# Fitting a minibinder to an ATP-binding cassette domain

How does a small protein grip a surface that is partly oily and partly charged? Nonpolar side chains favor burial, while charged and polar groups give up water reluctantly unless they find a partner. This site, on an ATP-binding cassette domain-containing protein from Fervidicoccus, poses both problems, with leucines, valines and isoleucines lying among arginines and acidic residues.

The target sequence: MEKLLELVGVTSKYGKEIVLERVNLSLEEGKAVVVRGRSGVGKTTLLKIAALLKRPLGGEVIYRGVDVWKENPKKRDELRREISYIPQFPDLIDDLSIRENIVLPLIVRKWKEDEADERARELMESLGIASLAERRPKELSGGQKQRALIARALISNPKVIIADEPTSFLDEDNSDRVFEVLESYMTKNHAGIIISTTELEGSGKAGWEEYHLEKGKLEKKWKEA

The starting binder, 63 residues long: QEEEEREEEYSDKRVRELLKKIARIYKKPPNPDEKKEFIRRLAKIFNLDVEPIQKLLEEFEKQ

Modelled complex:
Amino acid sequence: MEKLLELVGVTSKYGKEIVLERVNLSLEEGKAVVVRGRSGVGKTTLLKIAALLKRPLGGEVIYRGVDVWKENPKKRDELRREISYIPQFPDLIDDLSIRENIVLPLIVRKWKEDEADERARELMESLGIASLAERRPKELSGGQKQRALIARALISNPKVIIADEPTSFLDEDNSDRVFEVLESYMTKNHAGIIISTTELEGSGKAGWEEYHLEKGKLEKKWKEA
Amino acid sequence: QEEEEREEEYSDKRVRELLKKIARIYKKPPNPDEKKEFIRRLAKIFNLDVEPIQKLLEEFEKQ
């Protein structure tokens, strides 16, 4: 067992309102966590802290044994490169083709050309968007855009994937495909996954840990009634 | 096989072409607020802080 990420007693605000009060969360290699909660309760803040993109007001964020906010900025960016963040709302760049959007994270990661091209093709095929590679984002449906975002998040071969409501705008078939791709990636690469959702039904898979965020408190829940 | 080597130049060439497109997009917005928002989008896409992204674009503009 090896922990990828730990939030220990994390407190944070949005504006002047505390949205996280000494929360704890642990993510291990090859494991997935679902964070459930109402819209506006602080899920995005929690996920940005987990992605090392936001400094908490208190507590510790430990990634692969390193207390992240005690390190210098260069070291933090090195750690951040191992994590991919999928926002709730598609942020594809309209002036770029879908293929260009998908490979964009590699600009700062120096990859071999043939490996990048092959990986992009494989990801697009697994997500059912290979025929759309040369199109622009405005030519895609919401579900196709979301699958392009998933491909973009996976292109850099991350150790941790953090997704903010990744299926909130998808029908059930597209949601199932997204979860299948993420779980396959997790299993093959021994990656950690954190997703958030407002849904009370059916999201996730057996073996995924569930947490509920409410009134600043993050509590682990059992799947049994 | 121990020479999994690495060479280079192509990813740099592809990166330069994509960076040229990004730089042109970055220069299009006439106001500072839209430029700041574009940089924030890139930071989330790269999963990096804002400053490295700004530095990258500024260094490219020296070309």

Every structure and outcome here comes from prediction, and no affinity has been measured.

At the start, the binder's helices 2 and 3 cover a nonpolar patch running from target V103 to V108, and the loop after helix 3 reaches target D77, R80 and I83. Each step mutates the best binder so far, called the parent, and is judged against it.

## Helix 3 and its neighbors

Step 1. Would I25H, L42V and N47Q be a setback for this binder?

Result: Yes, predicted binding worsens sharply, and the parent stays. In the parent, I25 rests on target D95 and L96, L42 grazes target I93 and L104, and N47 hydrogen-bonds to the target backbone at A51, R80 and I83. Glutamine's extra carbon might misplace that amide, but the variant has no reliable docking to inspect.

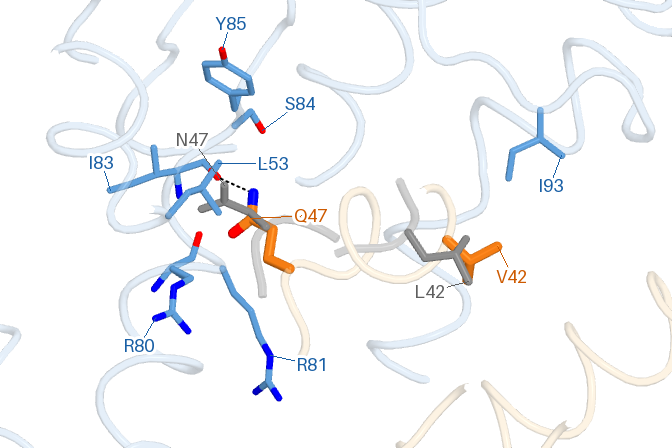
N47Q and L42V near target R80, I83 and I93, with old side chains gray, new ones orange and target residues blue. In every panel, a dashed line is a polar contact in that particular model; a bond that most other predictions lack is treated as absent in the text.

Step 2. Is the I22V, F46Y variant worth pursuing?

Result: No, it is predicted to bind far worse. The parent sets I22 against target L104, and F46 against target L104, P105, I107 and V108. Valine shortens one nonpolar side chain, and tyrosine brings a hydroxyl to an oily surface. Either could hurt, but the modelled placement is too uncertain to tell.

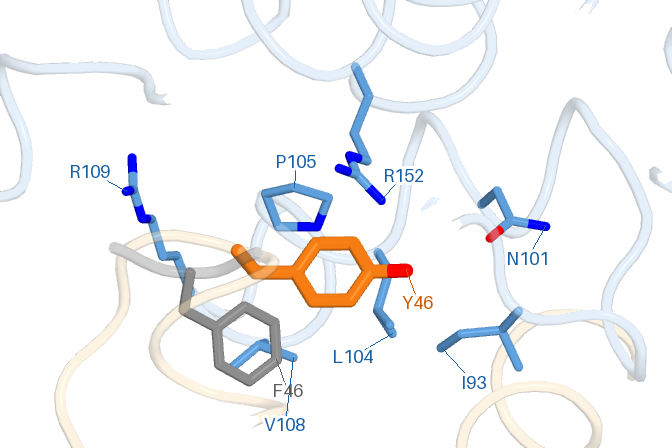
F46Y beside target L104, P105 and V108.

Step 3. Do R14M and F46I improve binding?

Result: Yes, predicted binding improves, and this becomes the parent. On helix 2, R14 gives up salt bridges to target E113 and D117, while M14 lies against target R99, V103 and D117. The smaller I46 touches only target I107 and V108. Methionine may usefully extend the nonpolar contact, though neither mutation is tested alone.

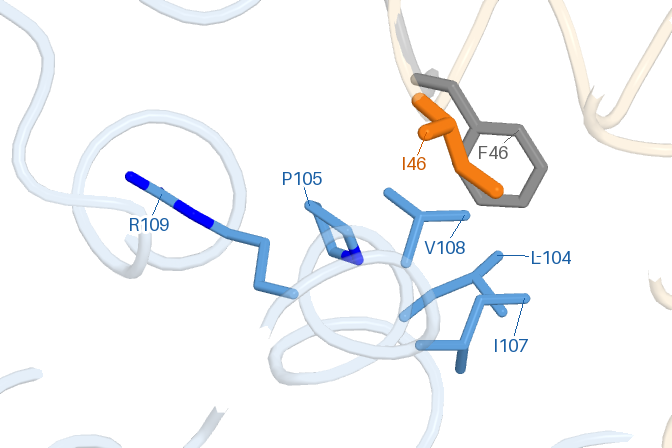
F46I among target L104, P105, I107 and V108.

## The loops and the edges of the site

Step 4. Would L18I, N47L and P52F set the binder back?

Result: Yes, by a wide predicted margin, and the binder shifts position. L18, on helix 2, spans target L96, E100, V103, L104 and I107, whereas I18 reaches only I107. L47 rests on target R81, and its side chain cannot replace asparagine's hydrogen bonds to the target backbone. Position 52 makes only glancing contact either way. Lost packing and lost hydrogen bonds are both plausible causes.

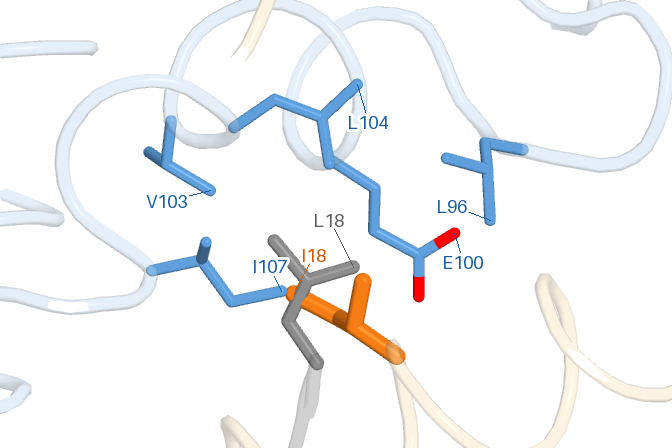
L18I facing target L96, E100, V103, L104 and I107.

Step 5. Is the variant with E3Y, D12N, L48V and D49S worth pursuing?

Result: Yes, it is predicted to bind better, and all four mutations carry forward. D49 holds a negative charge beside target D77. S49 hydrogen-bonds to that aspartate instead and keeps the backbone bond to it, perhaps outweighing a lost salt bridge to target R80. In the same loop, V48 retains contact with target R81. N12 hydrogen-bonds to target E113, replacing D12's bond to the backbone of target D114, and position 3 has no stable contact.

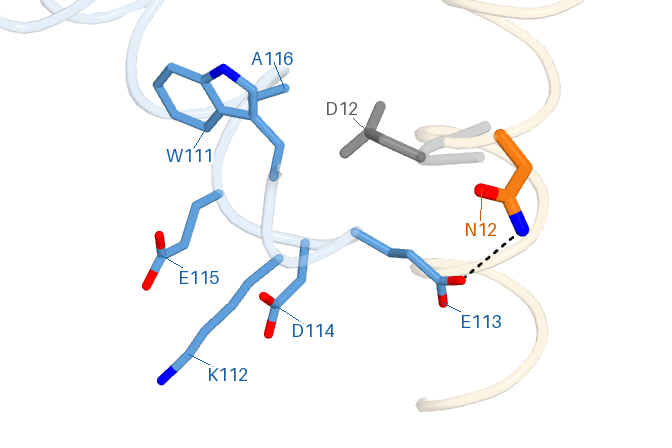
D12N beside target W111, K112, E113 and D114.

Step 6. Do I25V, I46M and N47D improve binding?

Result: No, they make predicted binding much worse. V25 loses target L96, and M46 touches only target I107. D47 gains a salt bridge to target R109 but loses the bonds to the backbone of target R80 and I83. Asparagine's side chain can donate hydrogen bonds to carbonyls and charged aspartate's cannot, which may matter more than the new ion pair.

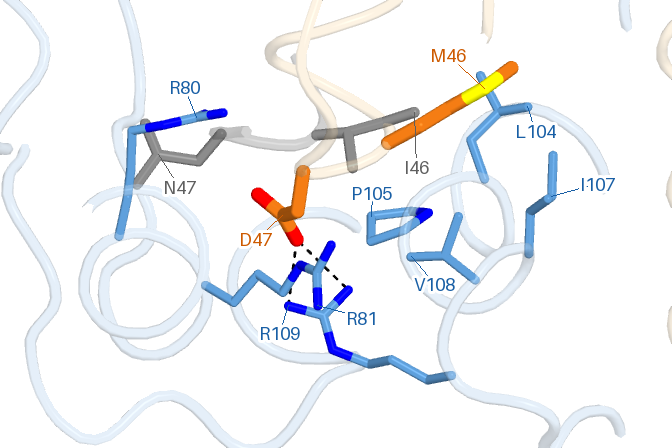
N47D and I46M near target R80, R81, I107 and R109.

Step 7. Would Y10E and E17R be a setback?

Result: No, the prediction is closer to standing still, so the parent remains. Loop residue Y10 grazes target D117, E10 grazes target E113, and position 17 on helix 2 makes no lasting contact. Such peripheral charges probably stay in water. New hydrogen bonds from the binder's backbone to target E113 bring no evident benefit.

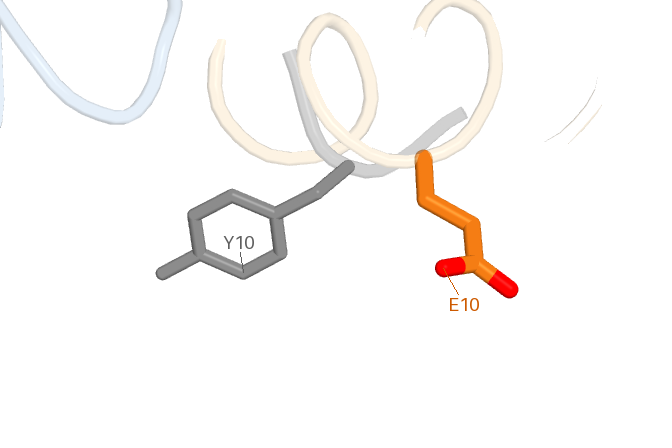
Y10E, with the old binder overlaid on the new pose and no target residue close enough to draw.

Step 8. Is the Y10F, S49A variant worth pursuing?

Result: No, it is expected to bind far worse. Each mutation removes a hydroxyl. F10 gains packing on target K110 and W111, while A49 keeps the backbone bond to target D77 but loses serine's side-chain bond. Since position 10 tolerates glutamate, the serine hydroxyl is the likelier loss, although the two mutations are not separated.

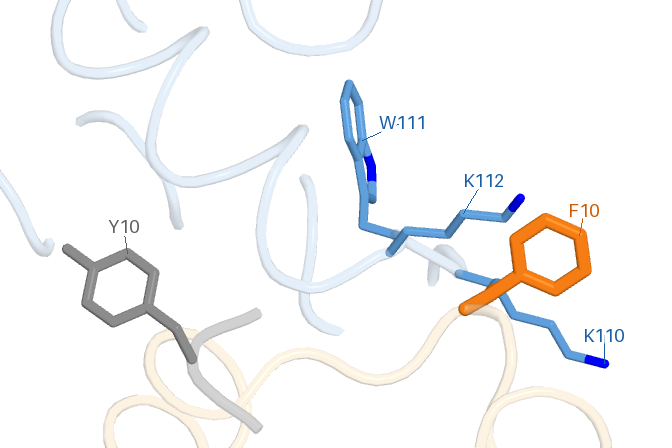
Y10F near target K110, W111 and K112, with the old binder overlaid on the new pose.

## The nonpolar patch

Step 9. Do K44L, I45T and I46T improve binding?

Result: No, they are roughly neutral in the prediction and are not kept. All three sit on helix 3. L44 removes a positive charge near target K48 and meets target Y85. T45 keeps target L104 and R152 but loses I93, and T46 adds target V108 to P105 and I107. Threonine, branched like isoleucine, may be a passable substitute, or gains and losses may cancel.

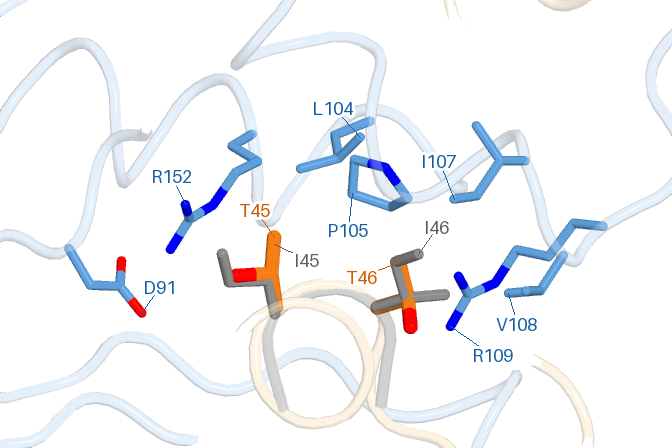
I45T and I46T facing target L104, P105, V108 and R152.

Step 10. Would E8R and K21L set the binder back?

Result: Yes, predicted binding falls steeply. Position 8 has no settled contact before or after. K21, on helix 2, forms a salt bridge with target E100, which leucine cannot do. L21 lies on target L96, L104 and I107, the binder shifts, and L18 loses target E100 and V103. The salt bridge may help hold the helix in register.

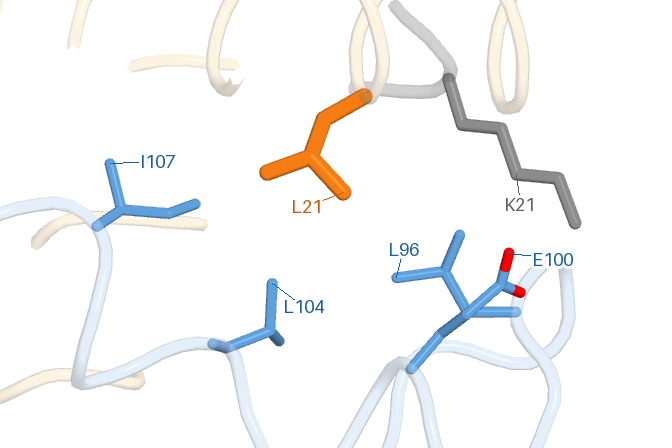
K21L beside target L96, E100, L104 and I107.

Step 11. Is the P29M, I39T, I46M variant worth pursuing?

Result: Yes, it binds better in the prediction and becomes the parent. Positions 29 and 39 make no consistent target contact. M46 adds target L104 and V108 to isoleucine's P105 and I107, and keeps the backbone bond to target R109. A flexible nonpolar chain plausibly follows this surface well. Yet I46M also appears in step 6, so its value may depend on neighbors such as N47, and indirect effects from 29 and 39 remain possible.

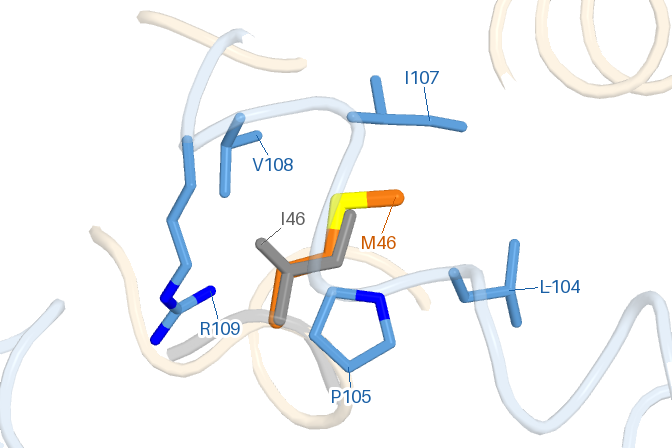
I46M against target L104, P105, I107 and V108.

Step 12. Do I25H, M46W and S49H improve binding?

Result: No, predicted binding is much worse. H25 gains a hydrogen bond to target D95, and W46 covers the same patch as methionine while bonding to the backbone of target L104. However, the binder's backbone bond to target R109 disappears, and H49 loses both bonds to target D77. The bulkier side chains may be unseating the end of helix 3 and its loop.

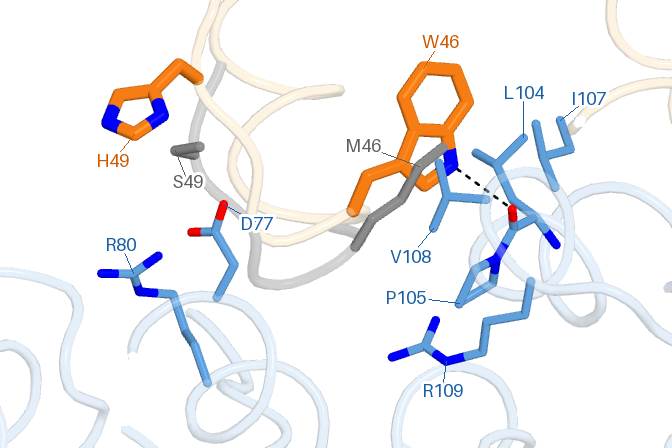
M46W and S49H near target D77, L104, V108 and R109.

Step 13. Would E9Q, M46Q and P52K be a setback?

Result: Yes, a large one by prediction. On helix 1, Q9 leaves target K112 and bonds to the backbone of target I107. Q46 keeps most of methionine's contacts and bonds to the backbone of target L104, but places an amide on a nonpolar patch. K52, on helix 4, brings positive charge near target R81. Desolvation and repulsion could both contribute.

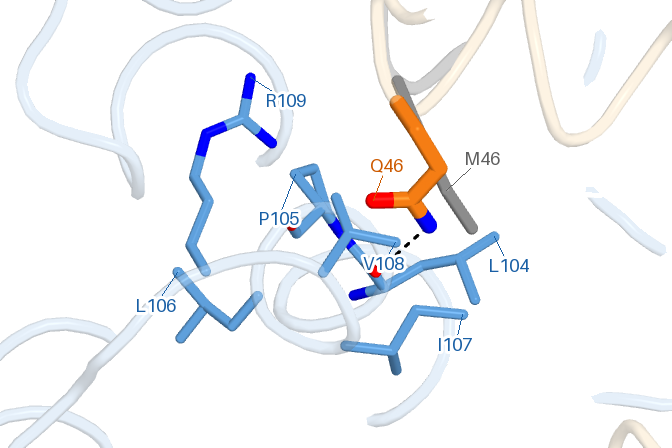
M46Q among target L104, P105, I107 and V108.

## Across the faces of helices 2 and 3

Step 14. Is the variant with L18S, I25L, F38W and I45V worth pursuing?

Result: No, it is predicted to bind worse. S18 hydrogen-bonds to the backbone of target E100 but abandons leucine's nonpolar partners, and binder I22 loses target L104. L25 gains packing on target D95 and W38 on target I93, while V45 lets go of I93. These peripheral gains probably cannot repay the thinner packing at the center.

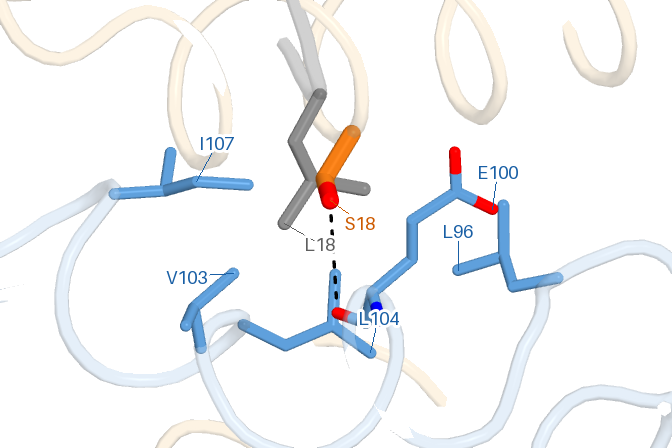
L18S facing target E100, V103, L104 and I107.

Step 15. Do N12Y, I25D, M46F and L56Y improve binding?

Result: No, the prediction is far worse, with no dependable placement on the target. In the parent, N12 touches target K112, M46 covers the patch, and I25 and L56 only brush the target. D25 could put negative charge near target D95. Phenylalanine at 46 docks in the starting design, so the ring alone is an incomplete explanation.

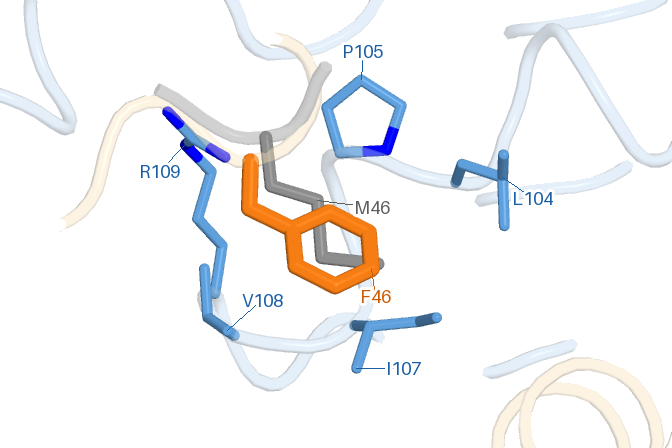
M46F near target L104, P105, I107 and V108.

Step 16. Would L18H, M46L and I53F set the binder back?

Result: Yes, modelled binding worsens greatly. The more polar H18 loses target L96 and L104. L46 retains only target L104 and drops the backbone bond to target R109, while F53 loses a faint contact with target V108. Both central positions now cover less of the patch, which suggests that shape matters alongside hydrophobicity.

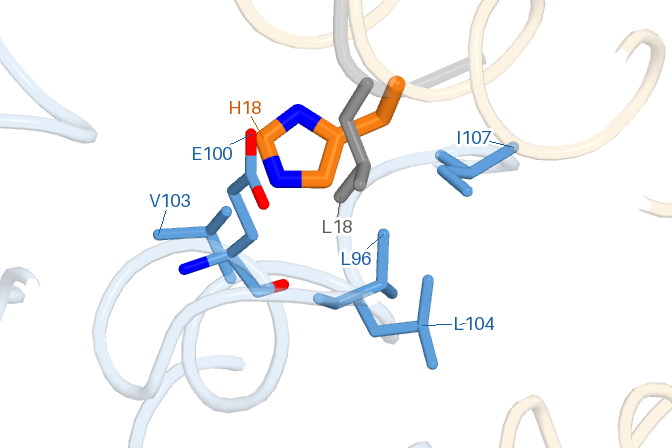
L18H facing target L96, E100, V103, L104 and I107.

Step 17. Is the E9Q, I45H, P52A variant worth pursuing?

Result: No, it is expected to bind worse. Q9 moves from target K112 to K110, and A52, like proline, only skims target D77. H45 keeps isoleucine's partners and adds hydrogen bonds to target R152 and the backbone of target D91. The contacts do not explain the decline, though burying a polar ring may carry a cost.

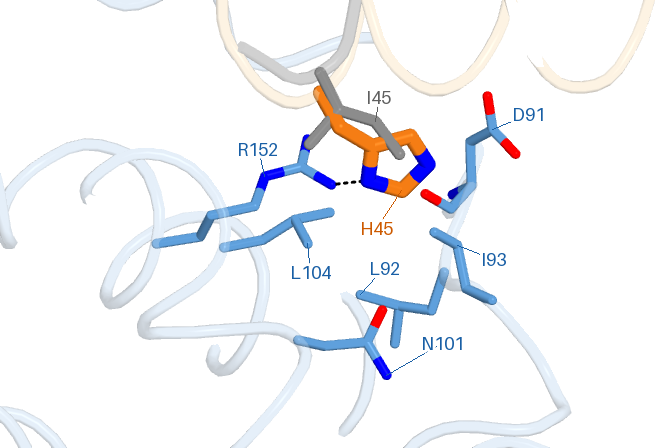
I45H among target D91, I93, L104 and R152.

Step 18. Do E8I, V15A, N47D and V48W improve binding?

Result: No, they weaken predicted binding, and the parent stays. I8 gains target K110, but A15 loses valine's packing on target L106 and I107. W48 keeps target V108 while losing D77 and R81. As in step 6, D47 exchanges the bonds to the backbone of target R80 and I83 for a salt bridge with target R109, and again the exchange appears unhelpful.

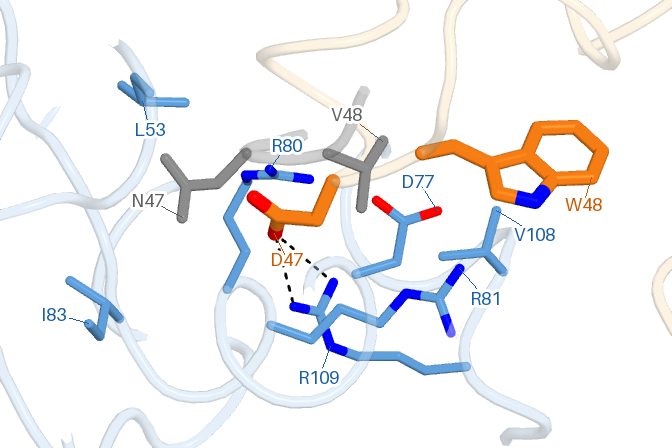
N47D and V48W near target D77, R80, I83, V108 and R109.

## What the target asks of a binder

The best design comes from step 11 and carries E3Y, D12N, R14M, P29M, I39T, F46M, L48V and D49S. Its interface is confidently modelled, and it is predicted to bind far better than the start.

Its sequence: QEYEEREEEYSNKMVRELLKKIARIYKKMPNPDEKKEFTRRLAKIMNVSVEPIQKLLEEFEKQ

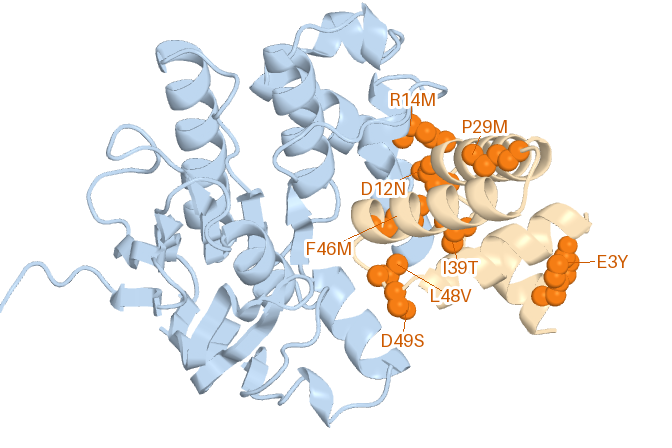
The final complex, with the target pale blue, the binder pale orange and side chains that differ from the start as orange spheres.

Because mutations arrive in groups, the preferences are inferences. The predictions favor aliphatic cover for the target's V103 to V108 patch: binder M14, V15, L18 and I22 from helix 2, and I45 and M46 from helix 3. Leucine at 18 has the widest reach of the residues tried there. Methionine suits 46 when the adjoining loop is intact, and isoleucine and threonine are also accommodated.

Around the patch, the predictions favor specific polar partners: binder K21 for target E100, N47 for the target backbone at R80 and I83, and S49 for target D77, with a compact V48 between the last two. Every variant that replaces L18, K21, N47 or S49 fares worse, as does every replacement of I25, despite its light contact in the final design.

The predictions argue against shrinking the helix 2 side chains, returning to an aromatic ring at 46, and placing like charges beside target D77 or R81. Above all, they discourage trading central packing or the loop's hydrogen bonds for extra contacts at the rim.